# Shaping a minibinder against a halobacterial HIT domain

A histidine marks this site on a HIT domain-containing protein from Halobacteria, sitting on a strand beside a second histidine that also offers hydrogen bonds. Nearby lie an arginine-bearing loop and the target's largely nonpolar N-terminal stretch.

Target sequence: MTCPFCAIADGDAPGVVLHERPESLVVAPRAPETPGHVLLVTRDHYGSLFDVPEEVLSDVTHHARDVSHRLQTAGYDGVNLLHASGEAAQQSVPHFHIHLVPRRDDDSYDLWPAANQWEGTSQHGVYDELRAILGDER

Starting binder, 89 residues: GWVVYADIKVDKKDFELLKKLKNYLNLGNDGGDKGMEAELNKEEGTLKIKTPFEDEEDLDLFLRMLEFFVKELKEEAEEAEVEVRVEEQ

Predicted structure:
């Protein structure tokens, strides 16, 4: 079954395409969370952050930055960038995309995670484990 | 407003195609099925969808996307049964 973002990028399936670049496009989601919610989508198929080539990731991120600057010039007050990679993160379509959600002062939307049940702090031993995973080198 | 009902049945060996279809119709709405009610049944090989719409152009876009993937499903599953119904409210 063809990926919907691939099909939209190829012009084979219907979609609301708002802006295009060689490596990425801006499309409307099926059910936007807020006014102006869009998706930055890689033109070629890469499943997730774990698969996207560094150069393509750079290009799509620059595209998101450019869209954000245009929105700010048009009078939006902020932007949220959201991303989910993998089934555990509830990624619905395994084709790399970044949510770009423009914000206005007083719009009252809450895009941060609801209260989580984890009661840990930055002092939890998991952060010693993370330090080991990430190492001392850059 | 409108409500789209889609009832889809395939041989249960093709159930993974129904899981893909459900996610693909959600078109990048990560974290949930936002507004779309979907019931997957692996033993019966079925997907049942109920999706409300307030805007006719949004409804039309969804129906065209559904038609696109239903056509592909029928080519891949061979024995797909699809029933789509739109109710005006």
């Amino acid at each position: 079954m063809t990926c919907p973002f691939c099909a939209i990028a190829d012009g084979d399936a219907p979609g609301v395409v708002l802006h295009e670049r060689p490596e990425s496009l801006v499309v409307a989601p099926r059910a936007p969370e807020t006014p102006g919610h869009v998706l930055l989508v890689t033109r070629d198929h890469y499943g997730s952050l774990f698969d996207v080539p560094e150069e393509v990731l750079s290009d799509v991120t620059h595209h998101a930055r450019d869209v954000s600057h245009r929105l700010q010039t048009a009078g939006y007050d902020g932007v949220n960038l959201l991303h989910a990679s993998g089934e555990a993160a509830q990624q619905s379509v395994p084709h790399f995309h970044i949510h770009l959600v423009p914000r206005r002062d007083d719009d009252s939307y809450d895009l941060w995670p609801a209260a989580n049940q984890w009661e840990g702090t930055s002092q939890h031993g998991v952060y010693d484990e993370l330090r080991a995973i990430l190492g001392d080198e850059r | 407003g409108w409500v789209v009902y889609a009832d889809i049945k395939v041989d249960k060996k093709d159930f993974e195609l129904l899981k893909k279809l459900k996610n693909y119709l959600n078109l990048g709405n990560d974290g949930g099925d936002k507004g779309m009610e979907a019931e997957l049944n692996k033993e019966e090989g079925t997907l049942k969808i109920k999706t409300p719409f307030e805007d006719e152009e949004d409804l039309d876009l969804f129906l065209r996307m559904l038609e696109f993937f239903v056509k592909e499903l029928k080519e891949e599953a061979e024995e797909a049964e699809v029933e789509v119904r739109v109710e005006e409210q």

All structures and binding outcomes here are computed by a model, and none is measured. Each step alters the working design, the best binder so far. Residues belong to the binder unless assigned to the target.

At the start, helix 1 and helix 2 lie against the target's N-terminal region, while the loop after helix 1 reaches target R30, H97 and H99.

## Step 1

Carrying D30->T/F68->K/L73->F, the binder is predicted to bind far less readily and is set aside. Loop residue D30 had hydrogen-bonded to target S92, H97 and H99; in helix 2, F68 had covered target A7 and A13, and L73 target M1. The variant cannot be placed reliably, so its contacts are unknown.

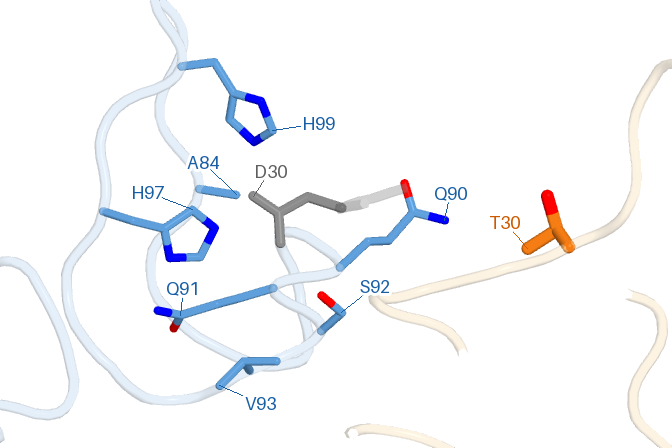
D30->T laid onto the earlier pose near target S92, H97 and H99, with the old side chain gray, the new one orange and target residues blue. These views use one predicted model apiece and draw its polar contacts as dashes; a bond that most other predictions lack is treated as absent in the text.

## Step 2

Following Y24->A/N29->K/D30->L, the complex shows about unchanged predicted binding, and the working design stays. In helix 1, A24 keeps only target P4 from the tyrosine's M1-to-P4 patch. K29 grazes target H99, and L30 trades hydrogen bonds for packing against target E33, H37 and H99. New hydrogen bonds from N23 and the L27 backbone may compensate.

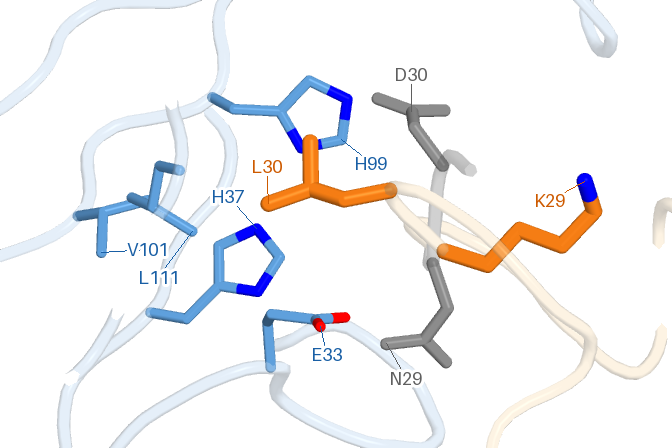
D30->L and N29->K near target E33, H37 and H99, with the old binder laid onto the new pose.

## Step 3

With F62->L/M65->K/F68->M, predicted binding comes out far weaker, and the changes are dropped. No trustworthy pose emerges. These helix 2 positions had covered target R30 (F62), I8, A13 and P14 (M65), and A7 and A13 (F68). Lysine plausibly suits that nonpolar patch poorly, though its effect is not isolated.

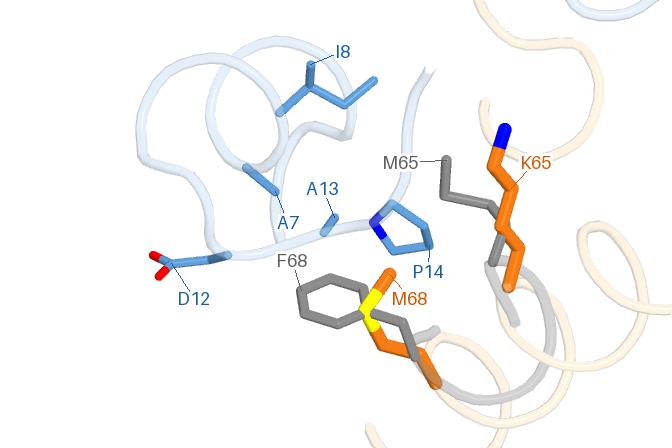
F68->M and M65->K near target A7, I8, A13 and P14.

## Step 4

Given D30->I/F68->N/E76->L, the binder is expected to bind far less readily and is discarded. Its placement is uncertain. Isoleucine cannot reproduce D30's side-chain hydrogen bonds, asparagine offers less nonpolar surface than F68, and leucine cannot replace the bond from helix 2's E76 to the target M1 backbone.

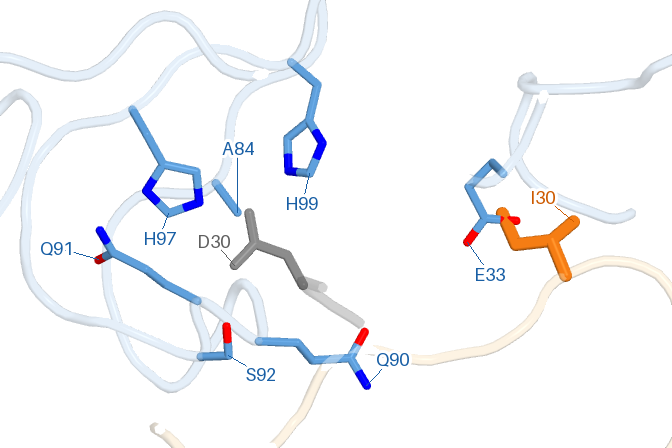
D30->I laid onto the earlier pose near target S92, H97 and H99.

## Step 5

Following K20->E/L27->I/T51->V, the complex shows improved predicted binding, and this becomes the working design. In helix 1, E20 hydrogen-bonds to the backbone of target M1, which lysine only brushed. Loop residue I27 keeps target P4 and F5, loses I8, and gains a backbone hydrogen bond with target R30. Position 51, in strand 3, still only skims that arginine. The new bonds may explain the gain, although G28 loses its own to target H99.

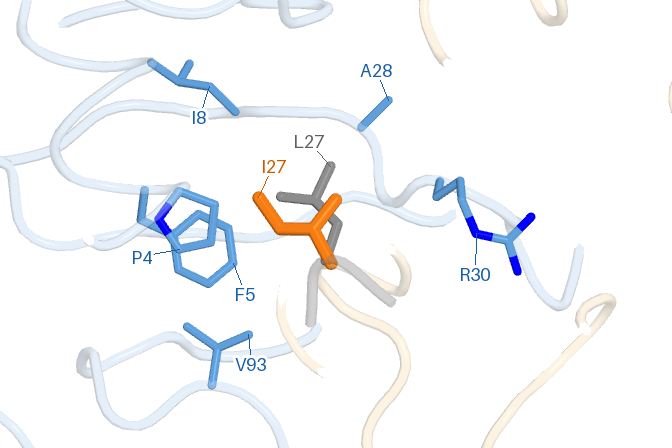
L27->I near target P4, F5, I8 and R30.

## Step 6

With N29->M/F69->L, modelled binding is far weaker than for the working design, which stays. M29 still touches target A31 but loses asparagine's hydrogen bond to its backbone. In helix 2, the smaller L69 hardly reaches target M1 and T2, whereas phenylalanine rested on M1 and P4. I27's backbone bond to target R30 also disappears.

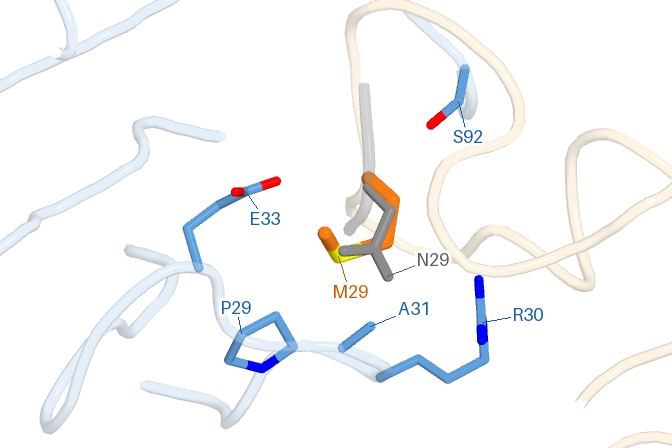
N29->M near target R30, A31 and E33.

## Step 7

Carrying E20->Q/I27->H/G28->L, the binder is predicted to bind far less readily and is not kept. Q20 preserves the bond to target M1, but H27 loses target F5 and the backbone bond to target R30. L28 adds contact with target F5, P29 and L39, yet replacing a flexible glycine may strain the loop.

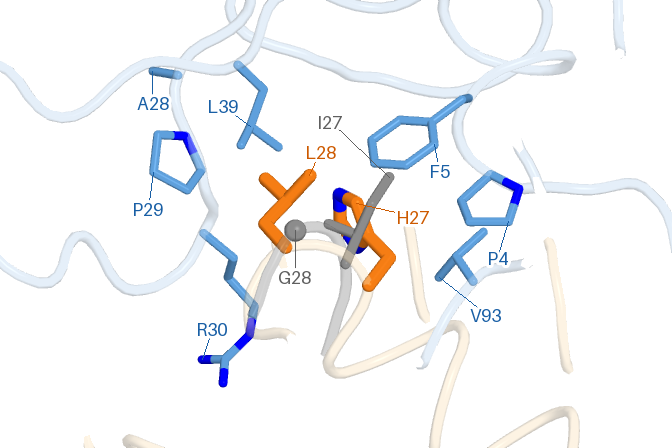
I27->H and G28->L near target P4, F5, P29 and L39.

## Step 8

Following K34->E/F68->Y, the complex shows improved predicted binding, and both changes carry forward. Y68 touches target A7, D12 and A13, just as phenylalanine did. In the loop, E34 gives up a salt bridge with target E33 and a backbone bond to target R30, leaving like charges close together. These contacts do not explain the gain.

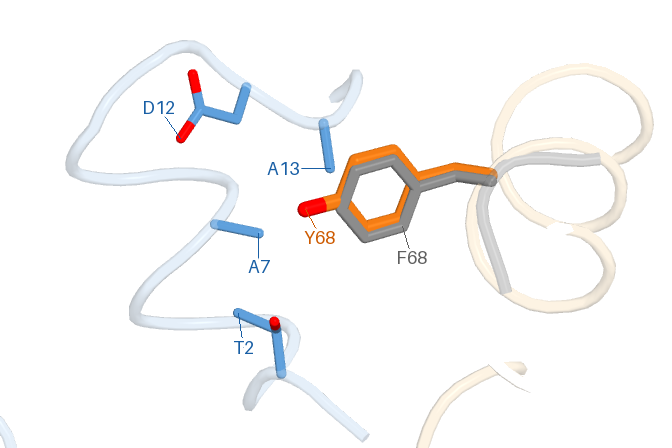
F68->Y near target A7, D12 and A13.

## Step 9

With E20->F/N29->L/E34->N, predicted binding comes out far weaker, and the working design stands. F20 loses the hydrogen bond to target M1. L29 moves from the edge of target S92 toward E33, H37 and H99, while N34 sheds the charge clash and meets target A31. G35 loses its backbone bond to target R30, so lost hydrogen bonds may outweigh added packing.

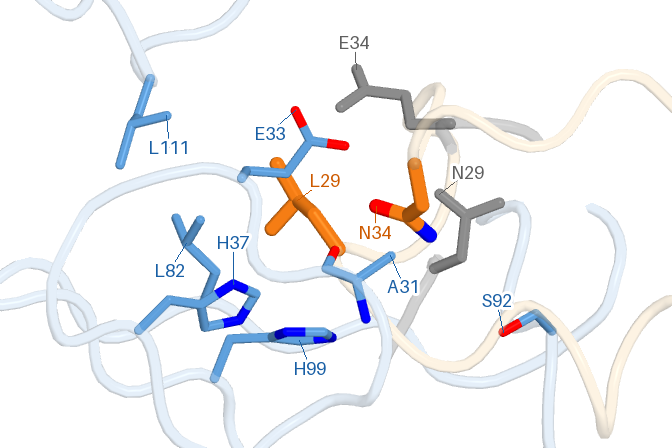
E34->N and N29->L near target A31, E33, H37 and H99.

## Step 10

Given Y24->D/N26->D/G35->N, the binder is expected to bind far less readily and is dropped. In the loop, D26 turns a hydrogen bond with target R30 into a salt bridge, but N35 loses glycine's backbone bond to that arginine. D24 retains only target P4, and N23 leaves target S92. One attractive charge pair does not rescue the combination.

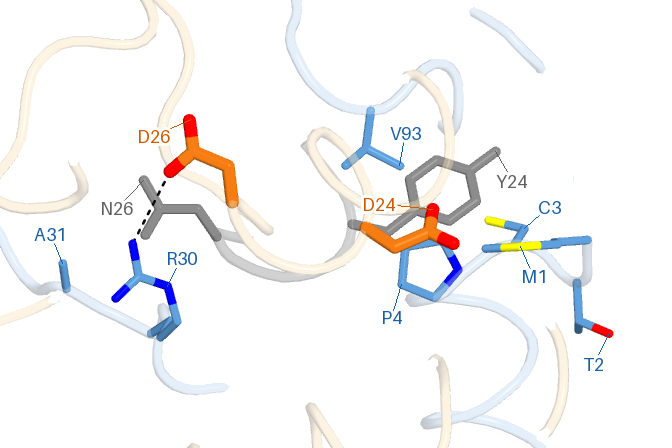
Y24->D and N26->D near target M1, P4 and R30.

## Step 11

Following E34->K/F69->Y/E79->K, the complex shows improved predicted binding and supplies the new working design. K34 restores the salt bridge with target E33 and the backbone bond to target R30. Y69 keeps the ring against target M1 and P4 while adding a hydrogen bond to the target T2 backbone. Either could help; loop position 79 makes no lasting contact before or after.

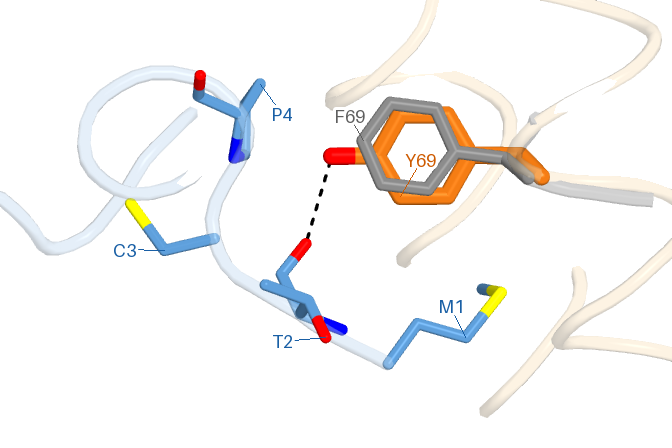
F69->Y near target M1, T2 and P4.

## Step 12

With L25->I/Y68->E, modelled binding is weaker, and neither change is kept. Position 25, in helix 1, stays marginal to target R30. E68 abandons target A7, D12 and A13, perhaps because it lacks a ring and shares that aspartate's charge. Nearby, R64 loses target P14 and M65 loses target I8.

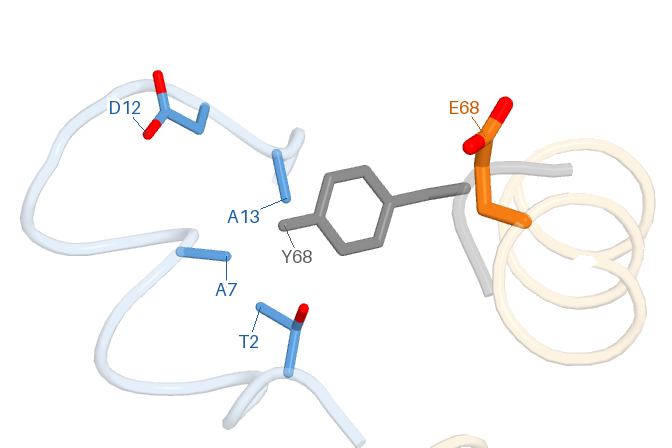
Y68->E near target A7, D12 and A13.

## Step 13

Carrying E20->Q/N23->L/D30->L, the binder is predicted to bind less readily and is set aside. Q20 still bonds to target M1. In helix 1, L23 lies against target S92 and V93 but loses its bond to the serine's backbone. L30 again swaps hydrogen bonds for packing, and G31 loses its backbone bond with target Q90. Unlike in step 2, N23 is no longer there to compensate, which may matter.

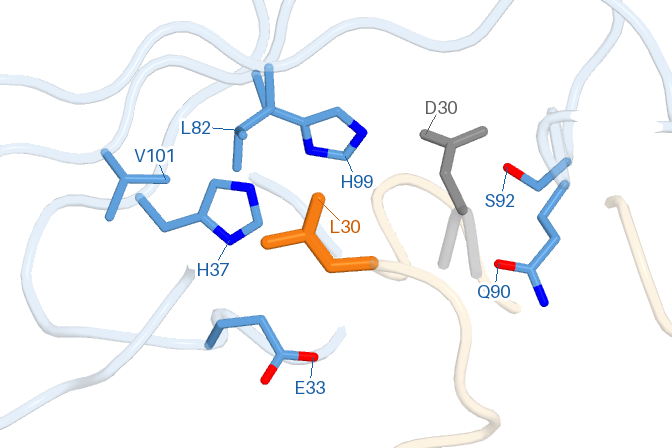
D30->L near target E33, H37, L82 and H99.

## Step 14

Following L21->F/Y24->E/L61->M, the complex shows greatly impaired predicted binding, so the working design stays. F21, in helix 1, gains firmer contact with target M1, but E24 loses target T2, C3 and V93. In helix 2, M61 shifts from target P14 to G15 and V16, and M65 loses target I8, suggesting a less snug fit.

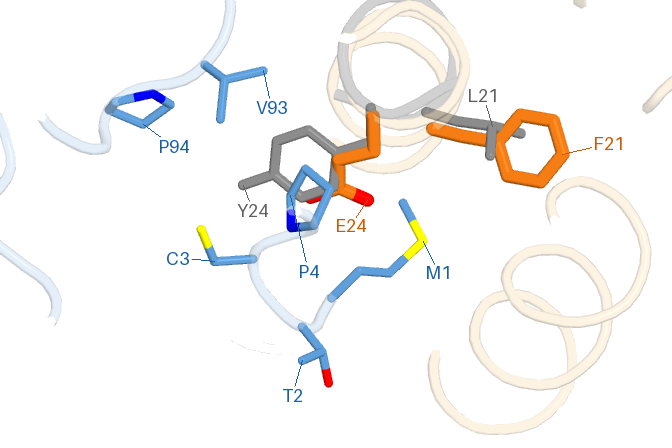
Y24->E and L21->F near target M1, T2, C3 and P4.

## Step 15

With D7->E/L21->M/L61->F, predicted binding comes out far weaker, and the variant is discarded. Position 7, in strand 1, remains off the interface. M21 settles against target M1, and F61 adds target G15 to P14. However, M65 loses target I8 and Y68 loses target A7 and D12, as though the bulkier residues displace helix 2.

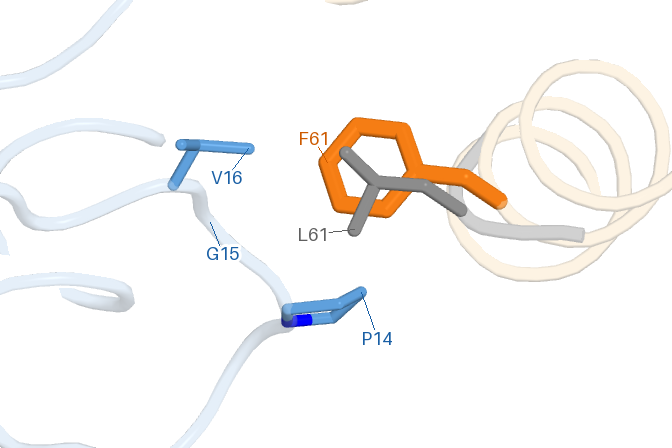
L61->F near target P14, G15 and V16.

## Step 16

Given N29->Y/L40->V/M65->L, the binder is expected to bind far less readily and is not retained. Y29 bonds to target S92 through its backbone, where asparagine used its side chain. Position 40, in strand 2, stays away from the target. L65 keeps target P14 but loses I8 and A13, possibly lacking methionine's reach.

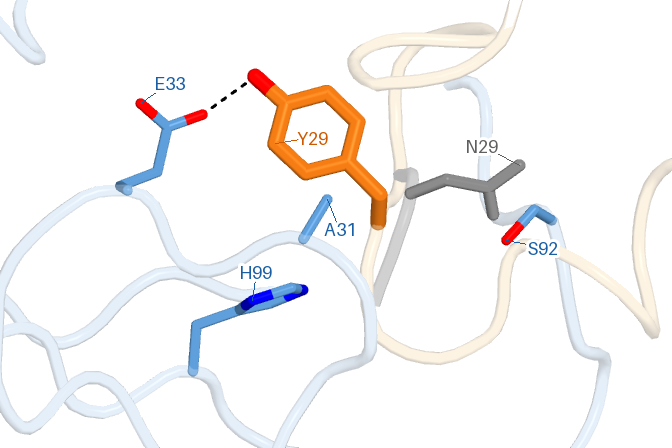
N29->Y near target A31, S92 and H99.

## Step 17

Following Y24->F/L25->P/D30->L, the complex shows greatly impaired predicted binding, and the working design stands. No dependable pose is available. The changes remove Y24's hydroxyl and D30's hydrogen-bonding carboxylate, and proline may distort helix 1. Their separate effects are unknown.

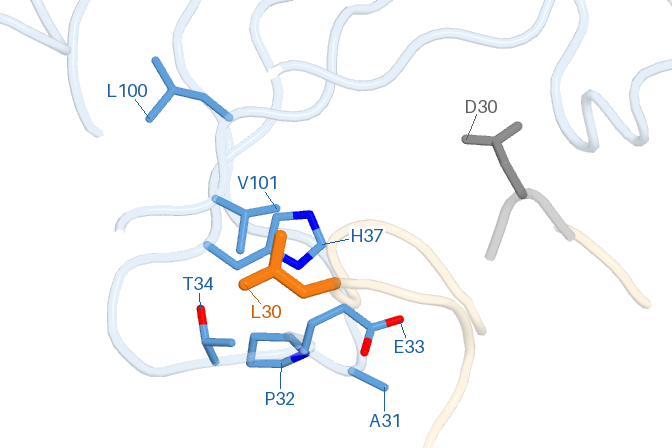
D30->L laid onto the earlier pose near target A31, E33 and H37.

## What the predictions favor

The best design comes from step 11 and differs from the start by K20->E/L27->I/T51->V/F68->Y/F69->Y/E79->K. Its interface is modelled confidently, with predicted binding far better than the starting binder's.

Final sequence: GWVVYADIKVDKKDFELLKELKNYLNIGNDGGDKGMEAELNKEEGTLKIKVPFEDEEDLDLFLRMLEYYVKELKEEAEKAEVEVRVEEQ

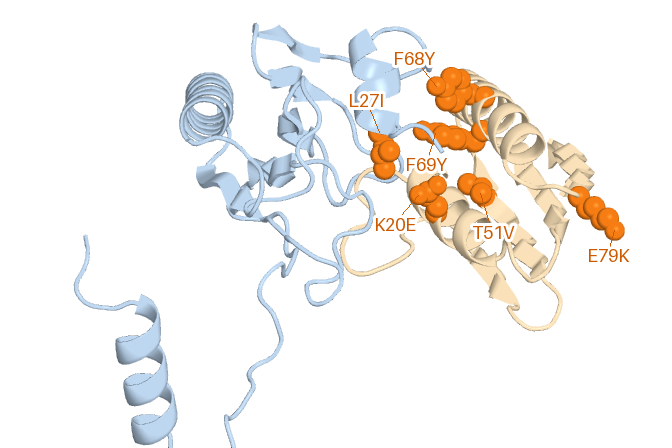
The final complex, with the target pale blue, the binder pale orange and side chains that differ from the start as orange spheres.

Over the target's N-terminal region, the predictions favor broad aromatic and nonpolar side chains: Y24 and Y69 around target M1 to P4, I27 against P4 and F5, L61 and M65 around P14, and Y68 across A7 and A13. E20, E72 and E76 add hydrogen bonds to target M1 and T2.

Toward the histidines, they favor compact polar residues: N23 and N29 for target S92, and D30 for S92, H97 and H99. Target R30 is held by N26, F62 and the loop backbone, while K34 complements target E33.

The predictions discourage charges at 24, 65 or 68, extra bulk at 21 and 61 together, proline at 25, and replacing G28 or G35. Because changes always come in groups, these preferences are inferences: one variant tolerates losing both Y24 and D30, and another improves despite losing K34.